Side-chain swaps in a nanobody against an HxlR-type protein

A lone cysteine sits in a loop near the N-terminus of the target, an HTH hxlR-type domain-containing protein from Chloroflexota. The site studied here spans that loop and parts of several helices. Every structure and binding effect described is a computed prediction, not a measurement.

Target: MLPKTPSIRCPLGVISVGGKIKLNIGWYLLNGPKRFGDLLRLMPETSRQMLTLQLRDLEQLGIIERKVFPQIPARVEYSLSEYGKGLEPMLRQMQQWEEEFPWILR

Starting nanobody (VHH): QVQLAESGGGLVQPGGSLRLSCSASGGNFFFYYTGWYRQAPGKQRELVASIDIFFSSGTNYADSVKGRFTISRDNVEKRVYLEMNNLKPEDTAVYYCNAGNFNGDYWGQGTQVTVSS

Here is the predicted structure of the unmutated complex.
Amino acid sequence: MLPKTPSIRCPLGVISVGGKIKLNIGWYLLNGPKRFGDLLRLMPETSRQMLTLQLRDLEQLGIIERKVFPQIPARVEYSLSEYGKGLEPMLRQMQQWEEEFPWILR
Amino acid sequence: QVQLAESGGGLVQPGGSLRLSCSASGGNFFFYYTGWYRQAPGKQRELVASIDIFFSSGTNYADSVKGRFTISRDNVEKRVYLEMNNLKPEDTAVYYCNAGNFNGDYWGQGTQVTVSS
């Protein structure tokens, strides 16, 4: 018999600072590709170094894709992979909770 | 409703290798955590390996399997794997796949791994 784990193992009580940044990246990429600078402006409290780390993690996890366009200066865009689009239902639910219960997600 | 199914268990000699696979069917396949647990007769279920996306832990292994076992996942095929190398008799157990997301925490029914000469 397996020990019962909480049905919400991660989203409300144990999300790391990096995890919150990853969720915000996913949220902003729902509307299409973004460049690093776009994401940084959308998340002004996030340092450049931290944003870089989280984008790298998400790419390694297969959740986002990084595309480099060969122009001068080079254009780099981030987008959700097909797998990463599976985040959308969770992100919509969490946004609804924040609007109704802002104290839960802060 | 998501259902998880393990495969790849069996009988193997000490020093041998096995690759366990866990497939998901029915529902949303985006899991923000996946893992493998095992339970030997008369013992409590223990974590073997896990991958977490949003927690500080990332990828974890039990000390007894570090360097021998590798957890991985294939997002296209919607599978989670446990590659087990240099198997020892003490690795004998029922191995369970675990995965979850906002919709729930899911477990497979288990696959037997037996390491015996």
């Amino acid at each position: 018999m397996l020990p019962k784990t909480p049905s919400i193992r991660c989203p409300l009580g144990v999300i790391s600072v990096g995890g919150k940044i990853k969720l915000n990246i996913g949220w902003y990429l729902l509307n299409g590709p973004k460049r690093f600078g776009d994401l940084l402006r959308l998340m002004p409290e996030t340092s450049r170094q931290m944003l870089t780390l989280q984008l790298r993690d998400l790419e390694q996890l297969g959740i986002i894709e990084r595309k480099v366009f060969p122009q001068i200066p080079a254009r780099v865009e981030y987008s959700l992979s097909e797998y990463g689009k599976g985040l959308e239902p969770m992100l919509r639910q969490m946004q609804q909770w924040e609007e109704e219960f802002p104290w839960i997600l802060r | 409703q998501v259902q998880l199914a393990e495969s790849g268990g069996g009988l193997v000699q000490p020093g041998g290798s096995l690759r366990l696979s866990c497939s998901a069917s029915g529902g949303n396949f985006f899991f923000y955590y996946t893992g493998w647990y095992r339970q030997a007769p008369g013992k409590q279920r223990e974590l073997v390996a896990s991958i977490d996306i949003f927690f500080s832990s990332g990828t974890n292994y039990a000390d007894s399997v570090k360097g021998r076992f590798t957890i991985s996942r294939d997002n296209v095929e919607k599978r989670v794997y446990l590659e087990m190398n240099n198997l020892k008799p003490e690795d004998t157990a029922v191995y369970y796949c675990n995965a979850g997301n906002f919709n729930g925490d899911y477990w497979g029914q288990g696959t037997q791994v037996t390491v015996s000469s």

Numbering is sequential along each chain and follows no antibody scheme. Residues belong to the nanobody unless marked as the target's. Each trial is compared with the parent, the best design so far. The first parent is the starting nanobody, which cannot be placed on the target with confidence.

Trial 1. Q: What does I53L in CDR2 do? A: The swap is computed to be unfavorable. It only moves a branch along a hydrophobic side chain, and since neither design has a reliable pose, contacts cannot explain the difference. I53 stays.

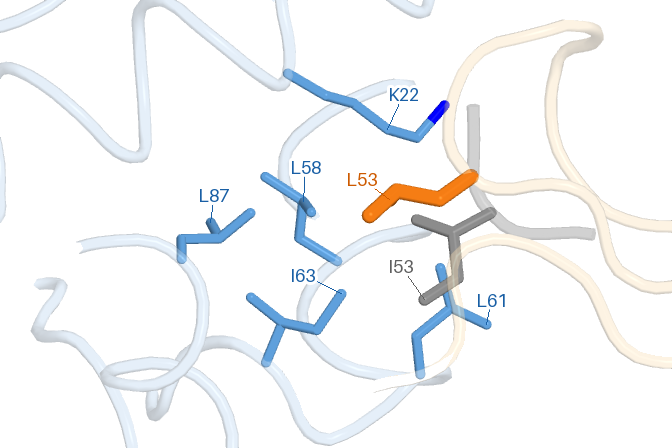
I53L near target L61 and I63, with the old side chain gray, the new one orange and target residues blue. The close-ups each come from a single predicted structure, whose polar contacts are dashed; some don't hold up in repeat predictions, and the text doesn't count them.

Trial 2. Q: How do F29V in CDR1 and N98L and F102I in CDR3 fare together? A: They are predicted to improve binding. A credible pose emerges, with I102 resting against target Q93 and W97, V29 grazing target Y83, and L98 brushing target R9. The trial cannot apportion credit, and all three swaps enter the new parent.

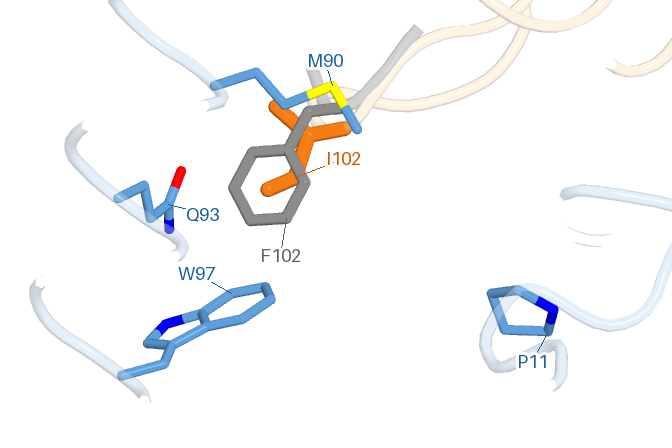
F102I with target P11, M90, Q93 and W97.

Trial 3. Q: What follows from G100P in CDR3? A: Computed binding goes down sharply. G100 makes only glancing contact with target R9, yet with proline the complex cannot be modelled reliably. Proline restricts the backbone and removes its NH, which may disturb the loop's shape. The parent stands.

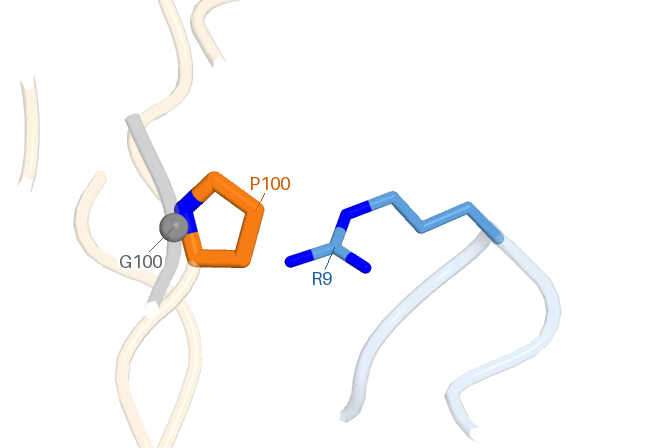
G100P beside target R9.

Trial 4. Q: What is the effect of F31V in CDR1? A: It is expected to reduce affinity greatly. F31 hydrogen-bonds to target Y83 through its backbone, which valine could also do, so that contact does not explain why the pose becomes uncertain. The ring may help shape CDR1, and it is kept.

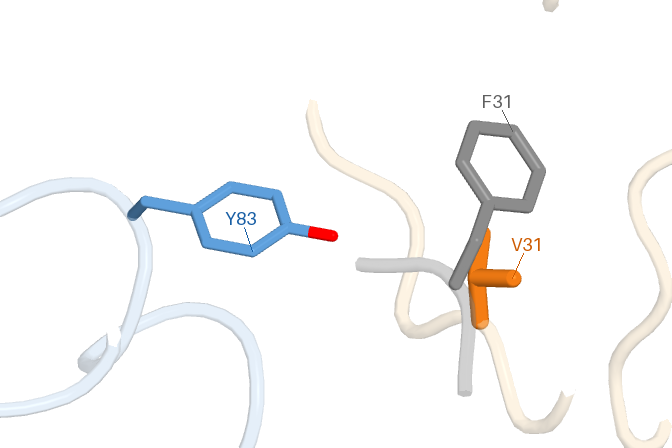
F31V beside target Y83.

Trial 5. Q: How does G100A in CDR3 fare? A: Computed binding goes up. Alanine skims target R9 just as glycine does. Elsewhere, N75 loses its hydrogen bond to the backbone of target Q60 and its contact with target L61, and I102 leaves target W97. These changes do not explain the gain; perhaps a methyl group steadies the loop without proline's constraints. A100 joins the parent.

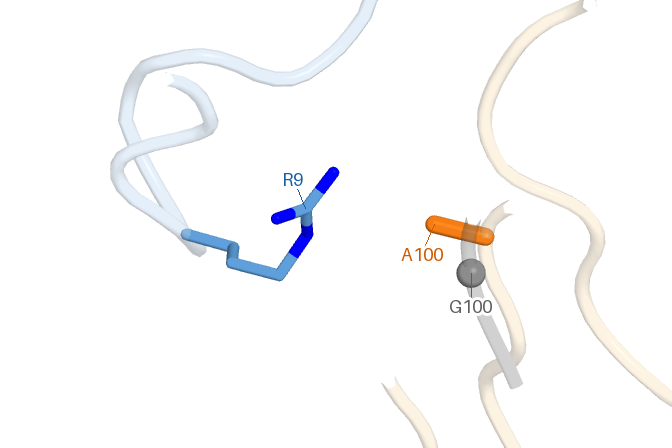
G100A beside target R9.

Trial 6. Q: What comes of Y32N in CDR1 with S56A in CDR2? A: The pair is predicted to weaken binding. Y32 lies against target M90, whereas the smaller, polar asparagine finds no lasting partner. A56 preserves the backbone hydrogen bond to target V14. The pose shifts: N28 bonds to the backbone of target E82 and I102 regains target W97, but I53 leaves target I63 and W107 leaves target I8. Losing the ring is a plausible cause, though unproven. Neither swap is retained.

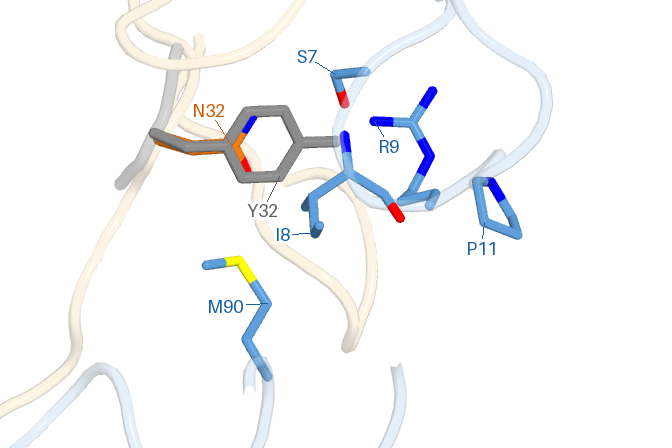
Y32N with target R9, P11 and M90.

Trial 7. Q: What do F54M in CDR2 and L98Q in CDR3 do? A: They are computed to be strongly unfavorable, leaving no dependable pose. In the parent, F54 nestles among target G19, K22, L23, L87 and M90 and forms a backbone hydrogen bond with target S16, while L98 leans on target R9. Flexible methionine may fill that largely nonpolar pocket poorly, but the polar glutamine could also be responsible. The parent is unchanged.

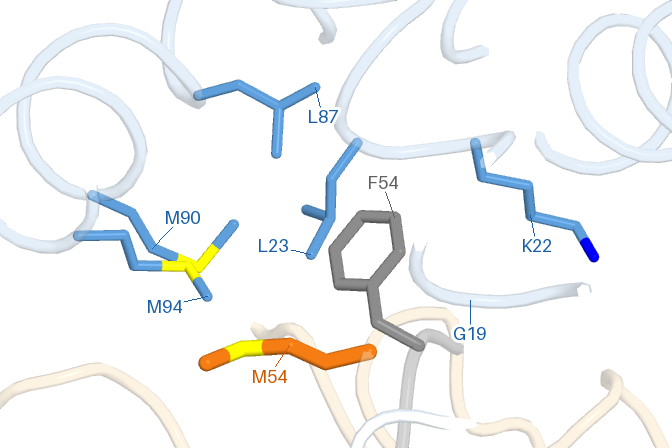
F54M among target G19, K22, L23, L87 and M90.

Trial 8. Q: How do F30Y in CDR1 and F54L in CDR2 fare? A: Together they are predicted to impair binding severely. F30 covers target I63, Y83, G86 and L87, adjoining the F54 pocket. Tyrosine adds a hydroxyl to one hydrophobic patch, and leucine removes a ring from the other. Either could explain why the placement becomes unreliable, and both are dropped.

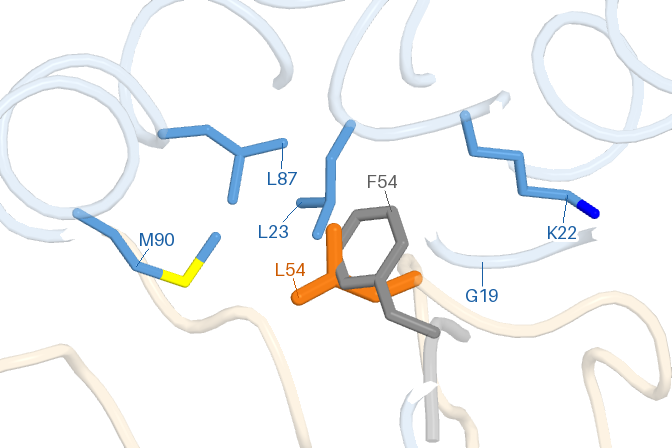
F54L among target G19, K22, L23, L87 and M90.

Trial 9. Q: What follows from D52T and S56D in CDR2? A: They are expected to enhance affinity greatly. D52 has no consistent partner, but T52 meets target L12, a surface better suited to threonine's methyl than to a charge. D56 keeps serine's backbone bond to target V14, lies against that residue and adds a side-chain hydrogen bond to its backbone. Y32 and F55 also close onto target L12 and N28 reaches target G86, while I53 leaves target I63 and F55 leaves target G13. A snugger fit along the target loop probably explains the gain, and the swaps pass into the parent together.

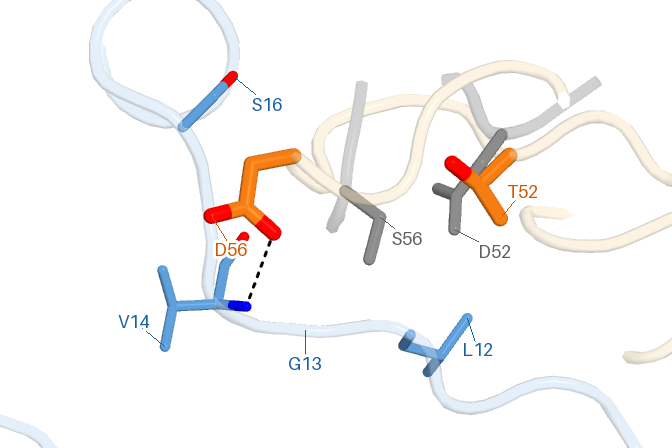
S56D and D52T along target L12, G13, V14 and S16.

Trial 10. Q: What does F30L in CDR1 do? A: Computed binding drops steeply, and the pose is no longer trustworthy. Leucine is hydrophobic too, so the patch formed by target I63, Y83, G86 and L87 seems to need phenylalanine's broad, flat shape. F30 remains.

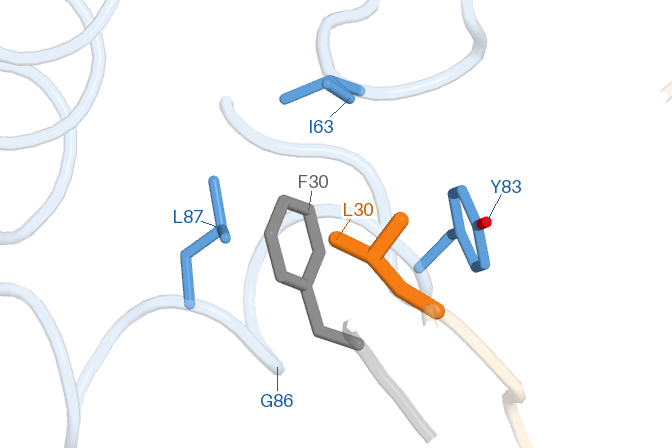
F30L with target I63, Y83, G86 and L87.

Trial 11. Q: What comes of F30Y in CDR1 with N103T and G104R in CDR3? A: The set is predicted to weaken binding greatly, with no convincing complex. N103 has no steady contact, and G104 only just reaches target K4. Arginine there could bring bulk and like charge near the lysine, or tyrosine's hydroxyl could crowd the F30 patch. The causes cannot be separated, and the parent stands.

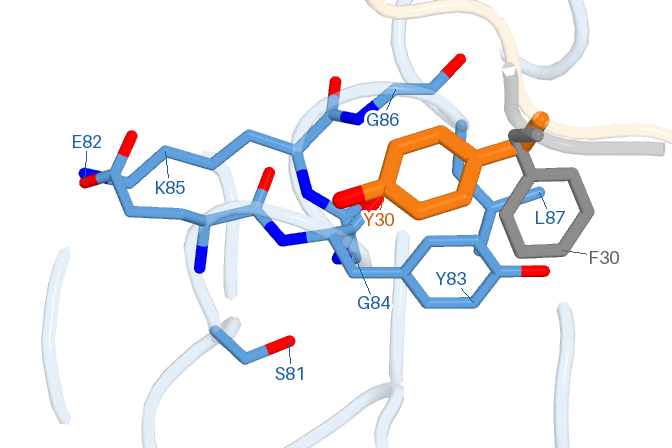
F30Y with target Y83, G86 and L87.

Trial 12. Q: How does I102F in CDR3 fare? A: Restoring the starting residue is computed to be highly unfavorable. I102 fits against target M90 and Q93, whereas phenylalanine leaves the pose in doubt. This helix surface appears to suit a compact, branched side chain, suggesting that F102I contributed in trial 2. I102 stays.

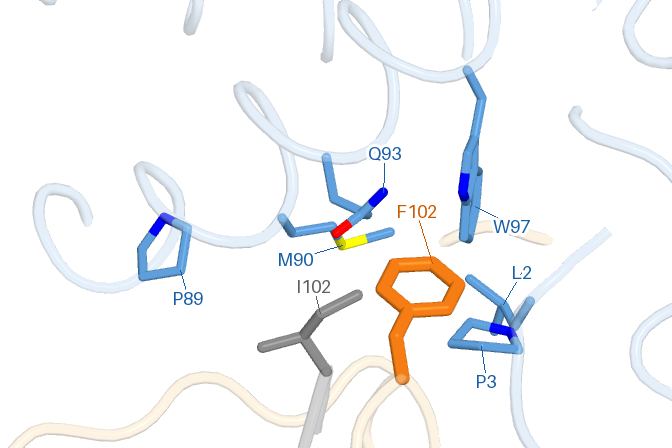
I102F with target P89, M90, Q93 and W97.

Trial 13. Q: What is the effect of D56L in CDR2? A: A large loss of affinity is expected, and the nanobody has no assured placement. Leucine cannot reproduce aspartate's side-chain hydrogen bond to the backbone of target V14. Serine and alanine keep a pose in earlier designs without that bond, so leucine's bulk may also matter. D56 is kept.

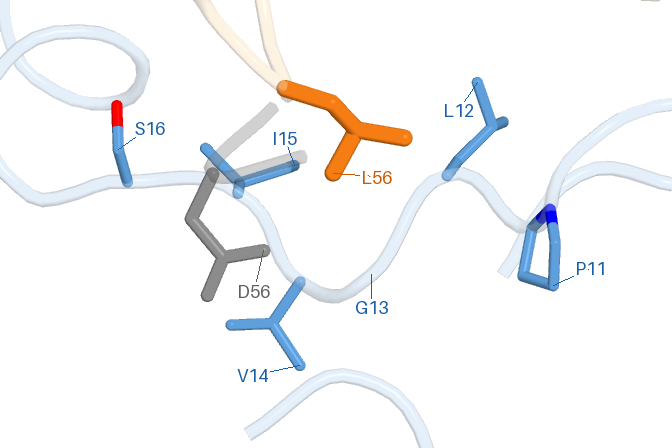
D56L along target L12, G13, V14 and I15.

Trial 14. Q: What do F30Y in CDR1 and F54Y and S57G in CDR2 do? A: They are predicted to impair binding heavily, and no firm pose remains. Both tyrosines bring hydroxyls to largely nonpolar surfaces. S57 touches target L12 and hydrogen-bonds to its backbone through both main chain and side chain; glycine cannot supply the latter bond. Any of these swaps might be costly, and none is adopted.

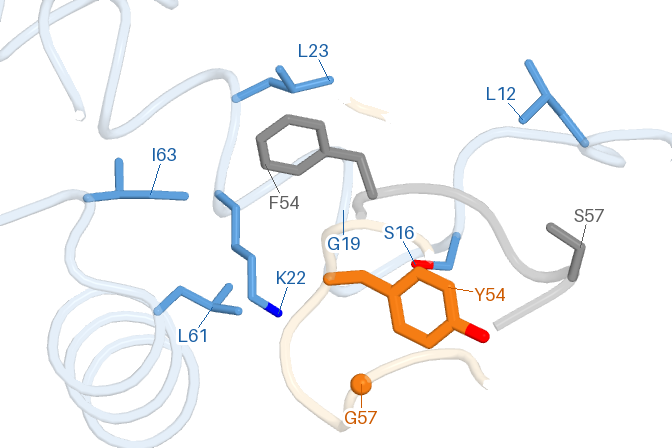
F54Y and S57G with target L12, S16, G19, K22 and L23.

Trial 15. Q: What follows from S57E in CDR2? A: Computed binding goes down. Glutamate keeps none of serine's contacts with target L12. The pose shifts, Y32 and F55 also part from target L12, and R45 leaves target I8. A long, charged side chain probably cannot tuck against the loop as a short hydroxyl can. S57 remains.

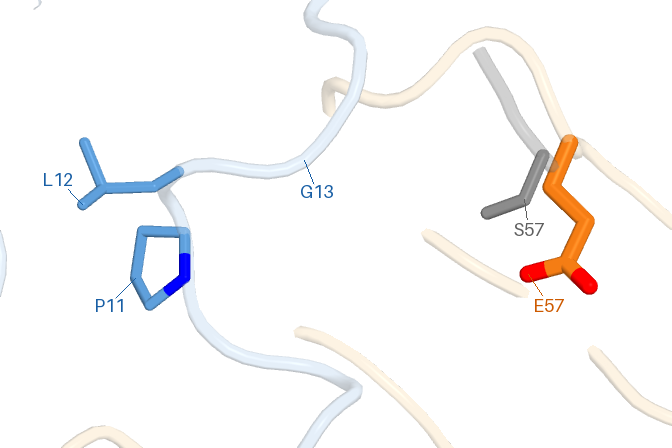
S57E beside target P11, L12 and G13.

Trial 16. Q: How do I53M, F54I and D56G in CDR2 fare? A: They are expected to reduce affinity sharply, with no reliable pose. The swaps replace the isoleucine touching target L61, remove the ring from the pocket by target L23, and delete the side chain bonded to target V14. Their separate costs are unknown, and the parent is retained.

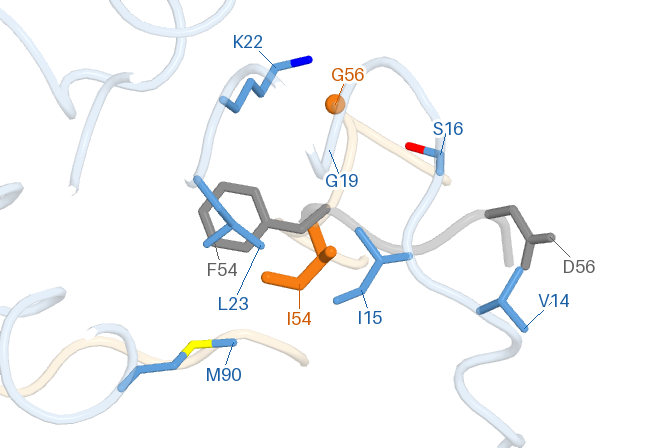
F54I and D56G with target V14, S16, G19, K22 and L23.

The best design comes from trial 9 and carries F29V, D52T, S56D, N98L, G100A and F102I. It has a confidently modelled interface and is predicted to bind far more strongly than the start.

Final nanobody: QVQLAESGGGLVQPGGSLRLSCSASGGNVFFYYTGWYRQAPGKQRELVASITIFFDSGTNYADSVKGRFTISRDNVEKRVYLEMNNLKPEDTAVYYCLAANINGDYWGQGTQVTVSS

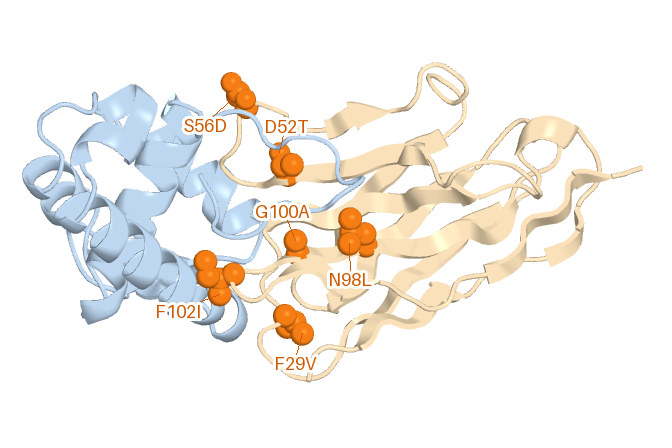
The final complex, with the target pale blue, the nanobody pale orange and side chains that differ from the start as orange spheres.

What does this target want? On its helices, the predictions favor phenylalanine at nanobody positions 30 and 54, on either side of target L87, and compact isoleucine at 102, against target M90 and Q93. The case for F54 is less direct, since it is never swapped alone.

Along the target loop, they favor short polar side chains, D56 and S57, that hydrogen-bond to the backbone of target V14 and L12, with Y32, T52 and F55 gathered around target L12. Other modelled contacts are untested by swaps: Y33 and Y37 bond to the backbone of the target's lone cysteine, C10; R73 and N75 bond to target Y83; and D105 forms a salt bridge with target R9.

The predictions also favor keeping F31 and placing alanine at 100. They argue against leucine at 30 or 56, glutamate at 57, proline at 100 and phenylalanine at 102. Tyrosine at 30 is suspect as well, though it appears only alongside other swaps.